The target is an MmoB/DmpM family protein from Acinetobacter.

Target sequence: MSQDKHEQDFVGPILGVGEVAEAAEEAVYIDNPDREIRIVKNSGYVRIEARGMCKITVETMADILGREFRLGELERSMPGFAGFVRTGDDEIIFMSSSK

Starting nanobody, numbered sequentially along the chain: QVQLVESGGGLVQAGGSLRLSCAASGITISLYAMAWYRQDPGKQRALVARISRVGLIHYDDSVKGRFTISRDNAKNTVHLQMNSLKPEDTAVYYCNAWSYRLGGNYWGQGTQVTVSS

Modelled complex:
């Protein structure tokens, strides 16, 4: 039986429930089309993860929300994350290695 | 030229219904988020309802359960079904089309909705 402690290469944000989390649940599939996606919902939070790398772009979030979106809004909704994070102007990327 | 043309406004008694329509030309609305805003005299426009390009819908709390936004991409139209109208729904209603990718933000001329008690 495979043990959950060996799924360390799943990475991504933990988001508080709400409009941003709902949009990110869809965005993660669009922005990571060839990766295994795992979404785990708990009391008040949504863990959105992809194997190896998880990318979320401003463009995809704005298209889903139908309004202007900036990464600061995601960050305010994100109490934690798995992996290492790199923030660009129009995207945020979570990685299993920081190199 | 991009044009958004609203229709369906008018005078209605409290408790009544109206259906607002917005016909778009110069854009293909399937590529845009569509929304209805309202404007009261002396105030900024306020969001009433929005439907994103992929169908995610948001309503202002004051209209939830009474108003329904819908889009018909084939006819290039968006609608706002307004039920159980109240005097406080009285305002000018504007159609809006917005796209992050295409950079467009377009507005109609507005249609007056007046709800009498």
């Amino acid at each position: 039986m495979s043990q959950d402690k060996h799924e360390q290469d799943f990475v991504g944000p933990i988001l508080g429930v709400g409009e941003v989390a709902e949009a990110a649940e869809e965005a993660v599939y669009i922005d990571n089309p060839d990766r295994e996606i795992r979404i785990v919902k708990n009391s008040g939070y949504v863990r959105i993860e992809a194997r190896g790398m998880c990318k979320i772009t401003v463009e995809t979030m704005a298209d889903i929300l139908g309004r202007e979106f900036r990464l600061g809004e995601l960050e305010r909704s994100m109490p934690g994350f798995a992996g290492f994070v790199r923030t660009g102007d129009d995207e945020i990327i979570f990685m299993s290695s920081s190199k | 030229q991009v044009q958004l043309v609203e229709s369906g406004g008018g005078l209605v008694q409290a408790g009544g219904s109206l259906r607002l329509s917005c016909a778009a030309s110069g854009i293909t609305i399937s590529l845009y988020a569509m929304a209805w805003y309202r404007q009261d005299p002396g105030k900024q426009r306020a969001l009433v309802a929005r439907i994103s390009r992929v169908g995610l819908i948001h309503y202002d709390d004051s209209v939830k359960g009474r108003f329904t936004i819908s889009r018909d991409n084939a006819k290039n139209t968006v609608h706002l079904q307004m039920n159980s109208l109240k005097p406080e729904d009285t305002a000018v209603y504007y159609c809006n089309a917005w796209s992050y990718r295409l950079g467009g933000n377009y507005w109609g001329q507005g249609t007056q909705v007046t709800v009498s008690s």

All structures and outcomes here are predictions, with each verdict on binding drawn from a modeled interface score rather than a measurement.

The first design changed the nanobody's Arg50 to Leu, in CDR2, and scored below the starting sequence. Arg50 had formed a salt bridge with the target's Glu19, hydrogen-bonded to the Leu65 backbone and packed against Gly66 and Arg67. Leucine's side chain can make neither polar interaction, which may explain why the complex could not be modeled reliably.

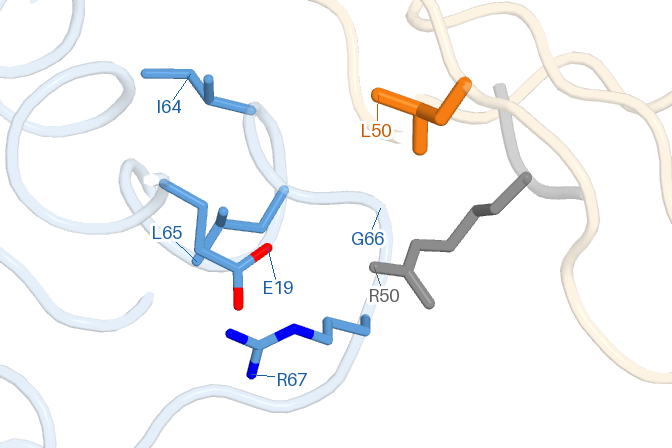
Arg50 to Leu near the target's Glu19 and Ile64 through Arg67, with the old side chain gray, the new one orange and target residues blue. The close-ups each come from a single predicted structure, whose polar contacts are dashed; the text goes by what most predictions agree on, which may be fewer bonds.

Ser52 to His and His58 to Lys, both in CDR2, together decreased predicted affinity. Ser52 had rested against the target's Ile64 and hydrogen-bonded to its backbone, while His58 only grazed Glu19. The binding geometry became uncertain. A ring may crowd the serine's position, though either substitution could have been responsible.

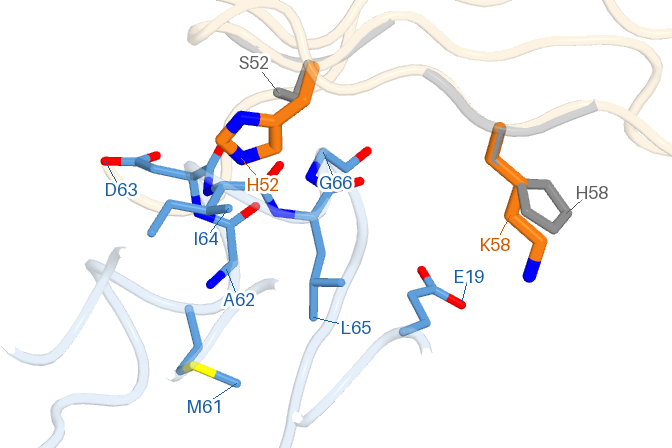
Ser52 to His and His58 to Lys, overlaid on the earlier pose, near the target's Glu19 and Met61 through Gly66.

With Arg50 to Phe, the design scored below the start, and no dependable pose emerged. Phenylalanine offers ample packing surface but cannot donate a side-chain hydrogen bond, suggesting that bulk alone could not replace arginine beside the target's Leu65.

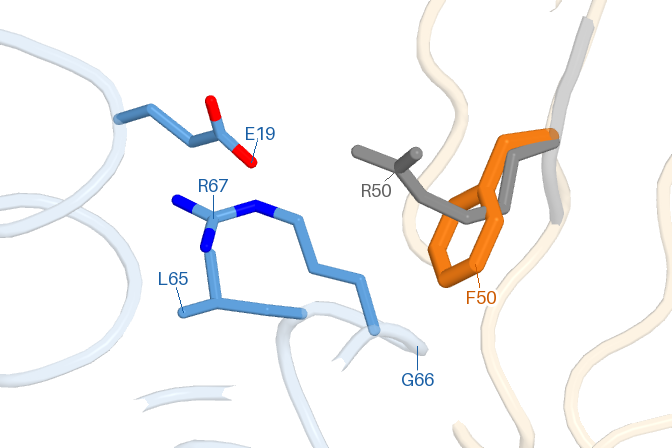
Arg50 to Phe, overlaid on the earlier pose, beside the target's Glu19, Leu65, Gly66 and Arg67.

Predicted affinity decreased when Val54 to Trp in CDR2 was paired with Arg101 to Tyr in CDR3. Valine had packed against the target's Ile64, and arginine against Glu59. The pair added two large rings and removed a positive charge near an acidic residue, but the unresolved pose left the cause open.

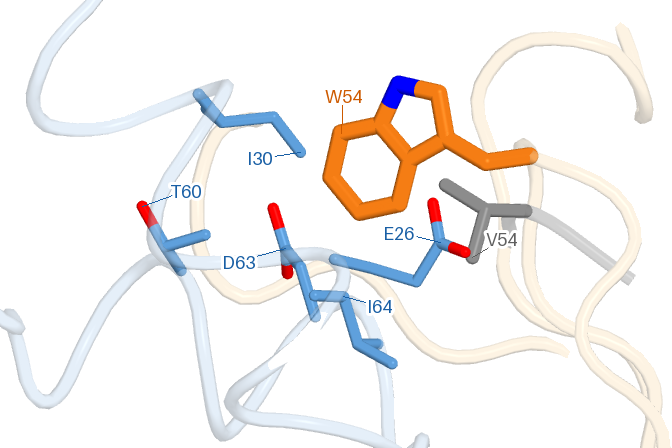
Val54 to Trp among the target's Glu26, Ile30, Thr60, Asp63 and Ile64.

Arg50 to Asn scored below the starting nanobody. Asparagine can donate hydrogen bonds, but it is short and neutral, and the model could not place this binder with confidence. Arginine's reach and charge probably mattered, beyond mere polarity.

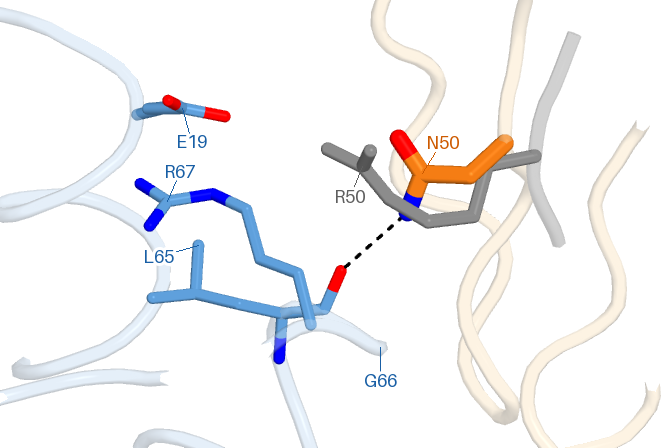
Arg50 to Asn near the target's Glu19, Leu65, Gly66 and Arg67.

Combining Ser52 to Arg with Tyr100 to Gln, in CDR3, decreased predicted affinity. Tyr100 had covered the target's helical Val58, Glu59 and Ala62. Losing that ring or forcing a long side chain against Ile64 could each have hurt, and no reliable pose was available to distinguish them.

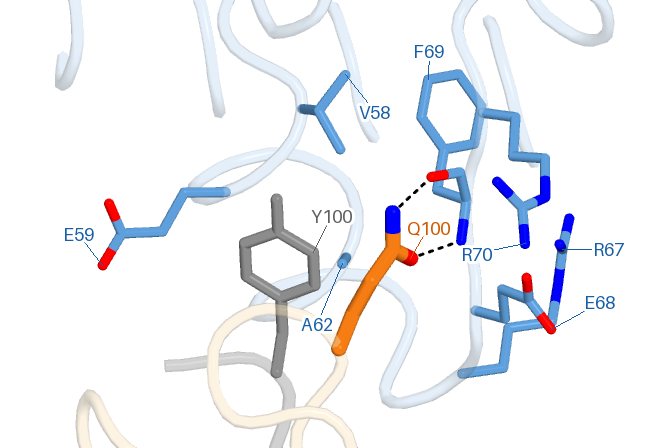
Tyr100 to Gln near the target's Val58, Glu59, Ala62 and Arg67 through Arg70.

Trp98 to Tyr, in CDR3, increased predicted affinity and became the current lead. Like tryptophan, tyrosine packed against the target's Ala62 and the Gly66 to Glu68 loop, but the pose shifted. The nanobody's Ala33 moved from Gly66 to Asp63. Arg50 left Gly66, gained a hydrogen bond to the Ile64 backbone, packed against Leu65 and escaped the like charge of Arg67. The smaller ring apparently let the whole binder settle more favorably.

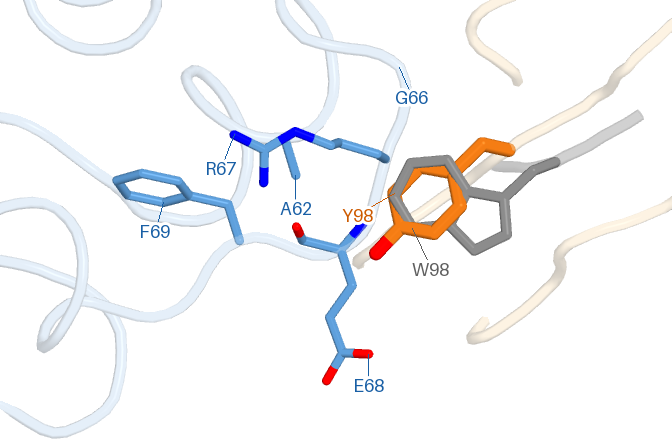
Trp98 to Tyr against the target's Ala62 and Gly66 through Phe69.

A design carrying Arg53 to Thr and Val54 to Tyr, both in CDR2, scored above the current lead and replaced it. Arg53 had formed salt bridges with the target's Glu59 and Asp63. Threonine gave these up, but kept the backbone hydrogen bond and packing with Asp63 and added a side-chain hydrogen bond to it. Tyr54 packed against Ile30, which valine had only brushed in the shifted pose. Exposed salt bridges can be worth less than close fit, although the credit belonged to the pair.

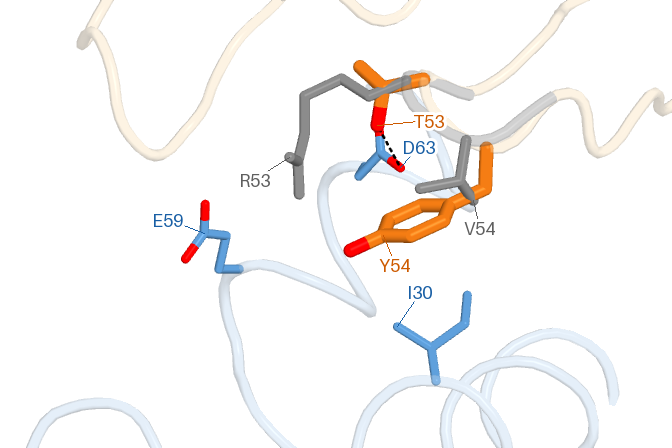
Arg53 to Thr and Val54 to Tyr beside the target's Ile30, Glu59 and Asp63.

Arg50 to Phe together with Thr53 to Ser scored far below the current lead, without a trustworthy pose. Serine kept the hydroxyl that had engaged the target's Asp63, whereas phenylalanine could not reproduce the hydrogen bond to the Ile64 backbone. Its earlier result made Phe50 the likelier cause.

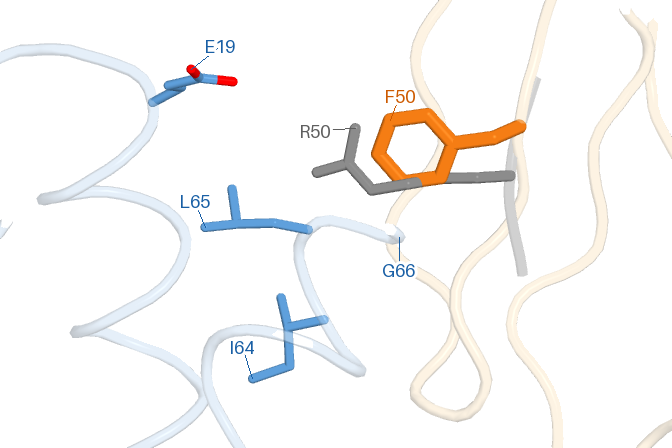
Arg50 to Phe near the target's Glu19, Ile64, Leu65 and Gly66.

Predicted affinity increased with Leu56 to Ile, in CDR2, and this design became the current lead. Both isomers packed against the target's helical Glu26 and Ile64, so the contacts did not explain the gain. Isoleucine branches closer to the backbone and may have fitted more snugly.

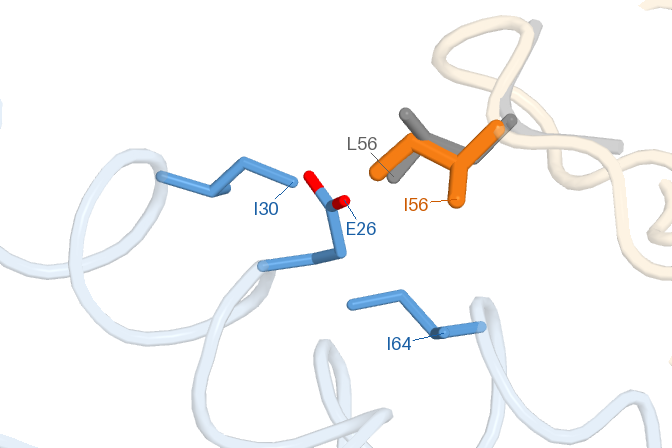
Leu56 to Ile beside the target's Glu26, Ile30 and Ile64.

Leu31 to Glu in CDR1, combined with Tyr100 to Arg, scored above the current lead, and both were carried forward. Neither residue at position 31 touched the target consistently. Arg100 preserved tyrosine's packing on the target's Val58, Glu59 and Ala62, and replaced a hydrogen bond to Asp90 with salt bridges to Glu59 and Asp90. The neighboring Arg101 exchanged its Glu59 salt bridge for a hydrogen bond through its backbone. Arginine's long stem and charged tip seemed suited to this partly nonpolar, partly acidic patch, though it was not tested alone.

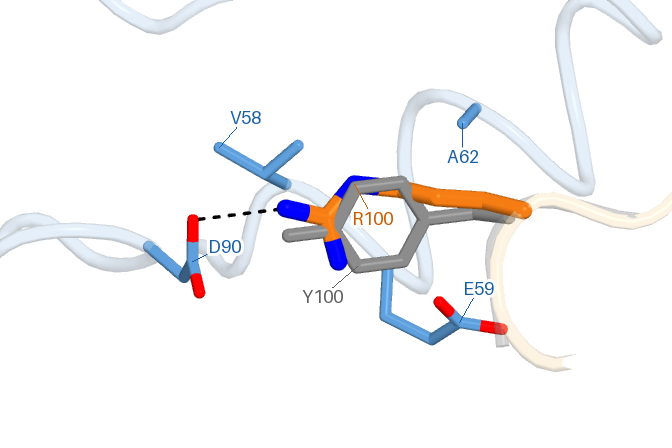
Tyr100 to Arg among the target's Val58, Glu59, Ala62 and Asp90.

Ala33 to Glu, in CDR1, and Ser52 to Gln sharply decreased predicted affinity. Alanine had lightly touched the target's Asp63 and Gly66, and serine had packed against Asp63. The model found no convincing arrangement for the pair, perhaps because both side chains grew and one brought negative charge toward an aspartate.

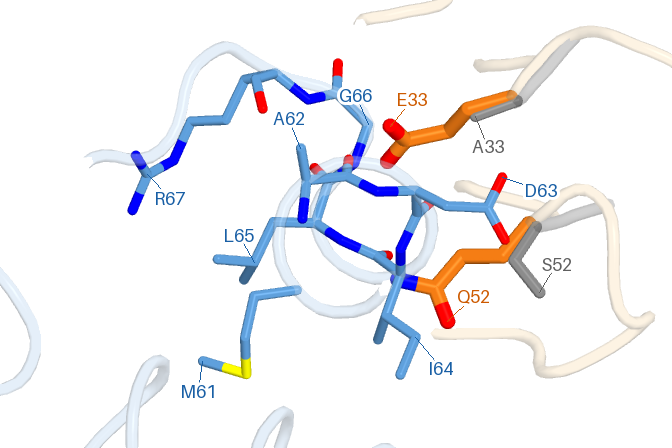
Ser52 to Gln and Ala33 to Glu, overlaid on the earlier pose, along the target's Met61 through Arg67.

The design with Ser52 to Thr and Asn96 to His, in CDR3, scored far below the current lead. Threonine extended serine's packing on the target's Asp63 to Ile64, while position 96 still only skimmed Gly66. The nanobody's Arg50 and Tyr54 gained packing too, but Arg50 lost its hydrogen bond to the Ile64 backbone and Arg100 its salt bridge with Glu59. The extra packing apparently could not repay those losses.

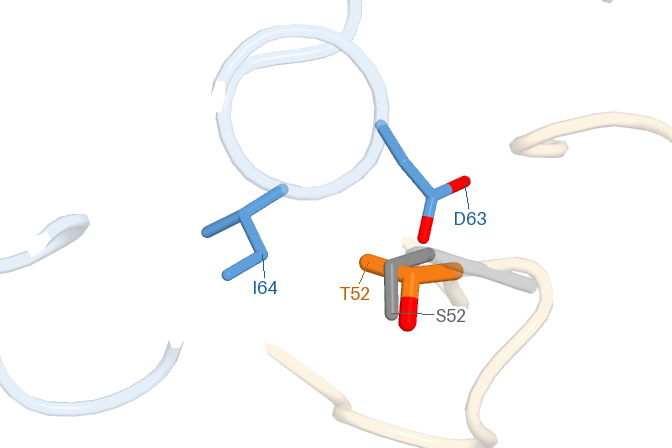
Ser52 to Thr beside the target's Asp63 and Ile64.

Predicted affinity fell steeply with Ala33 to Asn and Tyr54 to Arg, and the binder's placement became unclear. The pair enlarged a small residue near the target's Asp63 and Gly66 and swapped the ring on nonpolar Ile30 for a charged chain. Either might have disturbed the fit.

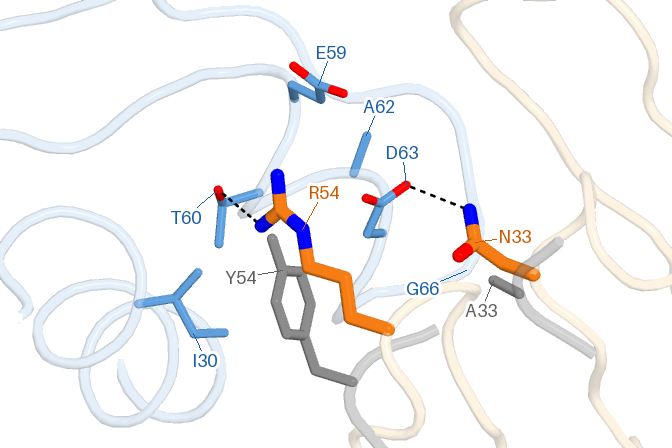
Tyr54 to Arg and Ala33 to Asn near the target's Ile30, Glu59, Thr60, Ala62, Asp63 and Gly66.

Tyr54 to His alone left predicted affinity essentially unchanged, so the current lead kept tyrosine. Histidine maintained the packing on the target's Ile30 and added a hydrogen bond to Asp63. A smaller ring thus seemed sufficient, and the new bond brought no net benefit.

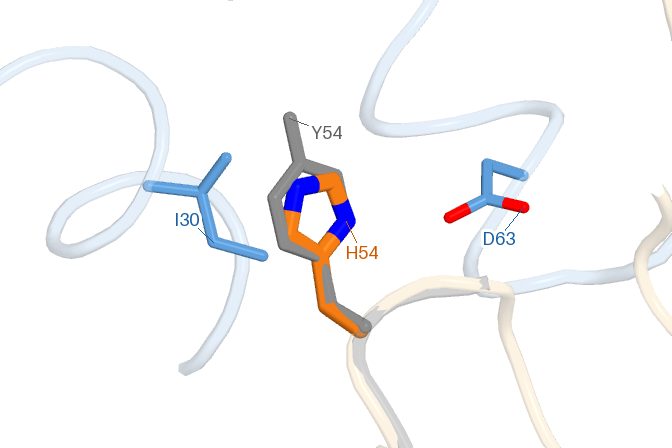
Tyr54 to His beside the target's Ile30 and Asp63.

Ile56 to Leu, a reversion, scored far below the current lead. Leucine retained contact with the target's Ile64 but lost Glu26. The nanobody's Ser52 slid from Asp63 to Ile64, and Thr53 lost both hydrogen bonds to Asp63, despite new contacts from Tyr54 to Ile64 and Arg100 to Asp63. This suggested that isoleucine helped hold CDR2 in position.

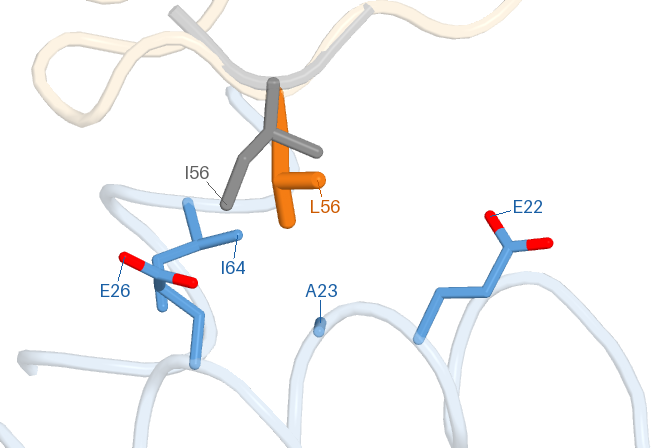
Ile56 to Leu, with the earlier binder overlaid on the new pose, near the target's Glu22, Ala23, Glu26 and Ile64.

Arg50 to Trp greatly decreased predicted affinity, and no credible pose remained. Arginine had hydrogen-bonded to the target's Ile64 backbone and packed against Leu65. Tryptophan has a hydrogen-bond donor, but its rigid, neutral ring probably could not mimic that flexible, charged side chain.

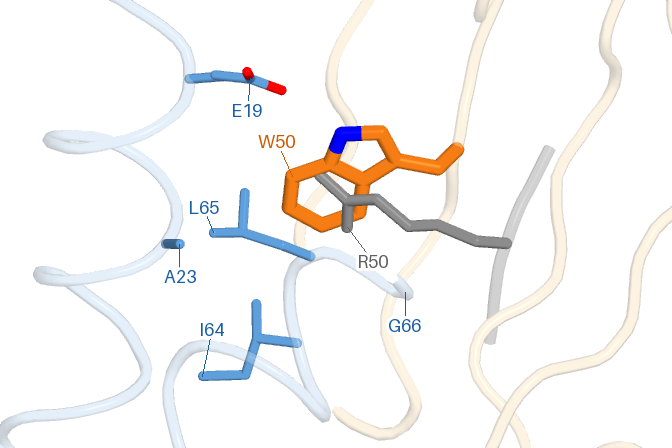
Arg50 to Trp near the target's Glu19, Ala23, Ile64, Leu65 and Gly66.

The best design overall carried Leu31 to Glu, Arg53 to Thr, Val54 to Tyr, Leu56 to Ile, Trp98 to Tyr and Tyr100 to Arg. It scored far above the start, with a confidently modeled interface.

Final sequence: QVQLVESGGGLVQAGGSLRLSCAASGITISEYAMAWYRQDPGKQRALVARISTYGIIHYDDSVKGRFTISRDNAKNTVHLQMNSLKPEDTAVYYCNAYSRRLGGNYWGQGTQVTVSS

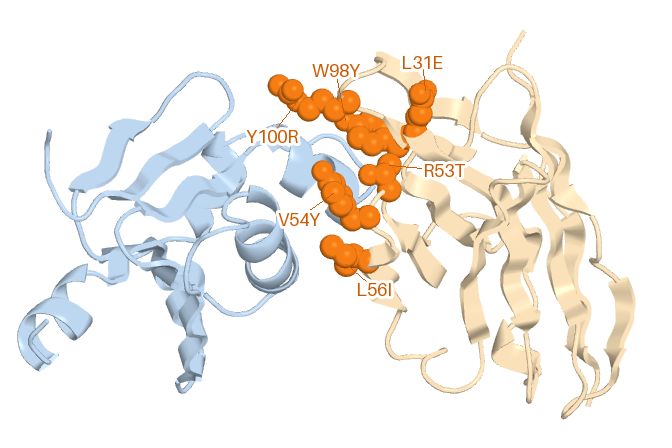
The final complex, with the target pale blue, the nanobody pale orange and side chains that differ from the start shown as orange spheres.

Against this target, the predictions favor a binder that grips the helical stretch from Val58 to Leu65 and the loop after it. In CDR2, they favor Arg50 reaching the target's Ile64 backbone, a small Ser52 and a hydrogen-bonding Thr53 against Asp63, tyrosine or histidine at 54 on Ile30, and Ile56 against Glu26 and Ile64. In CDR3, they favor Tyr98 lying across the target's Ala62, Gly66 and Arg67 and bonding to the Glu68 backbone, Arg100 bridging Glu59 and Asp90, and the backbone of Arg101 engaging Glu59. They argue against replacing Arg50, returning to leucine at 56, or trading the polar anchors for extra packing. Enlarging Ala33 or Ser52 also looks unfavorable, although those substitutions were only tested in pairs.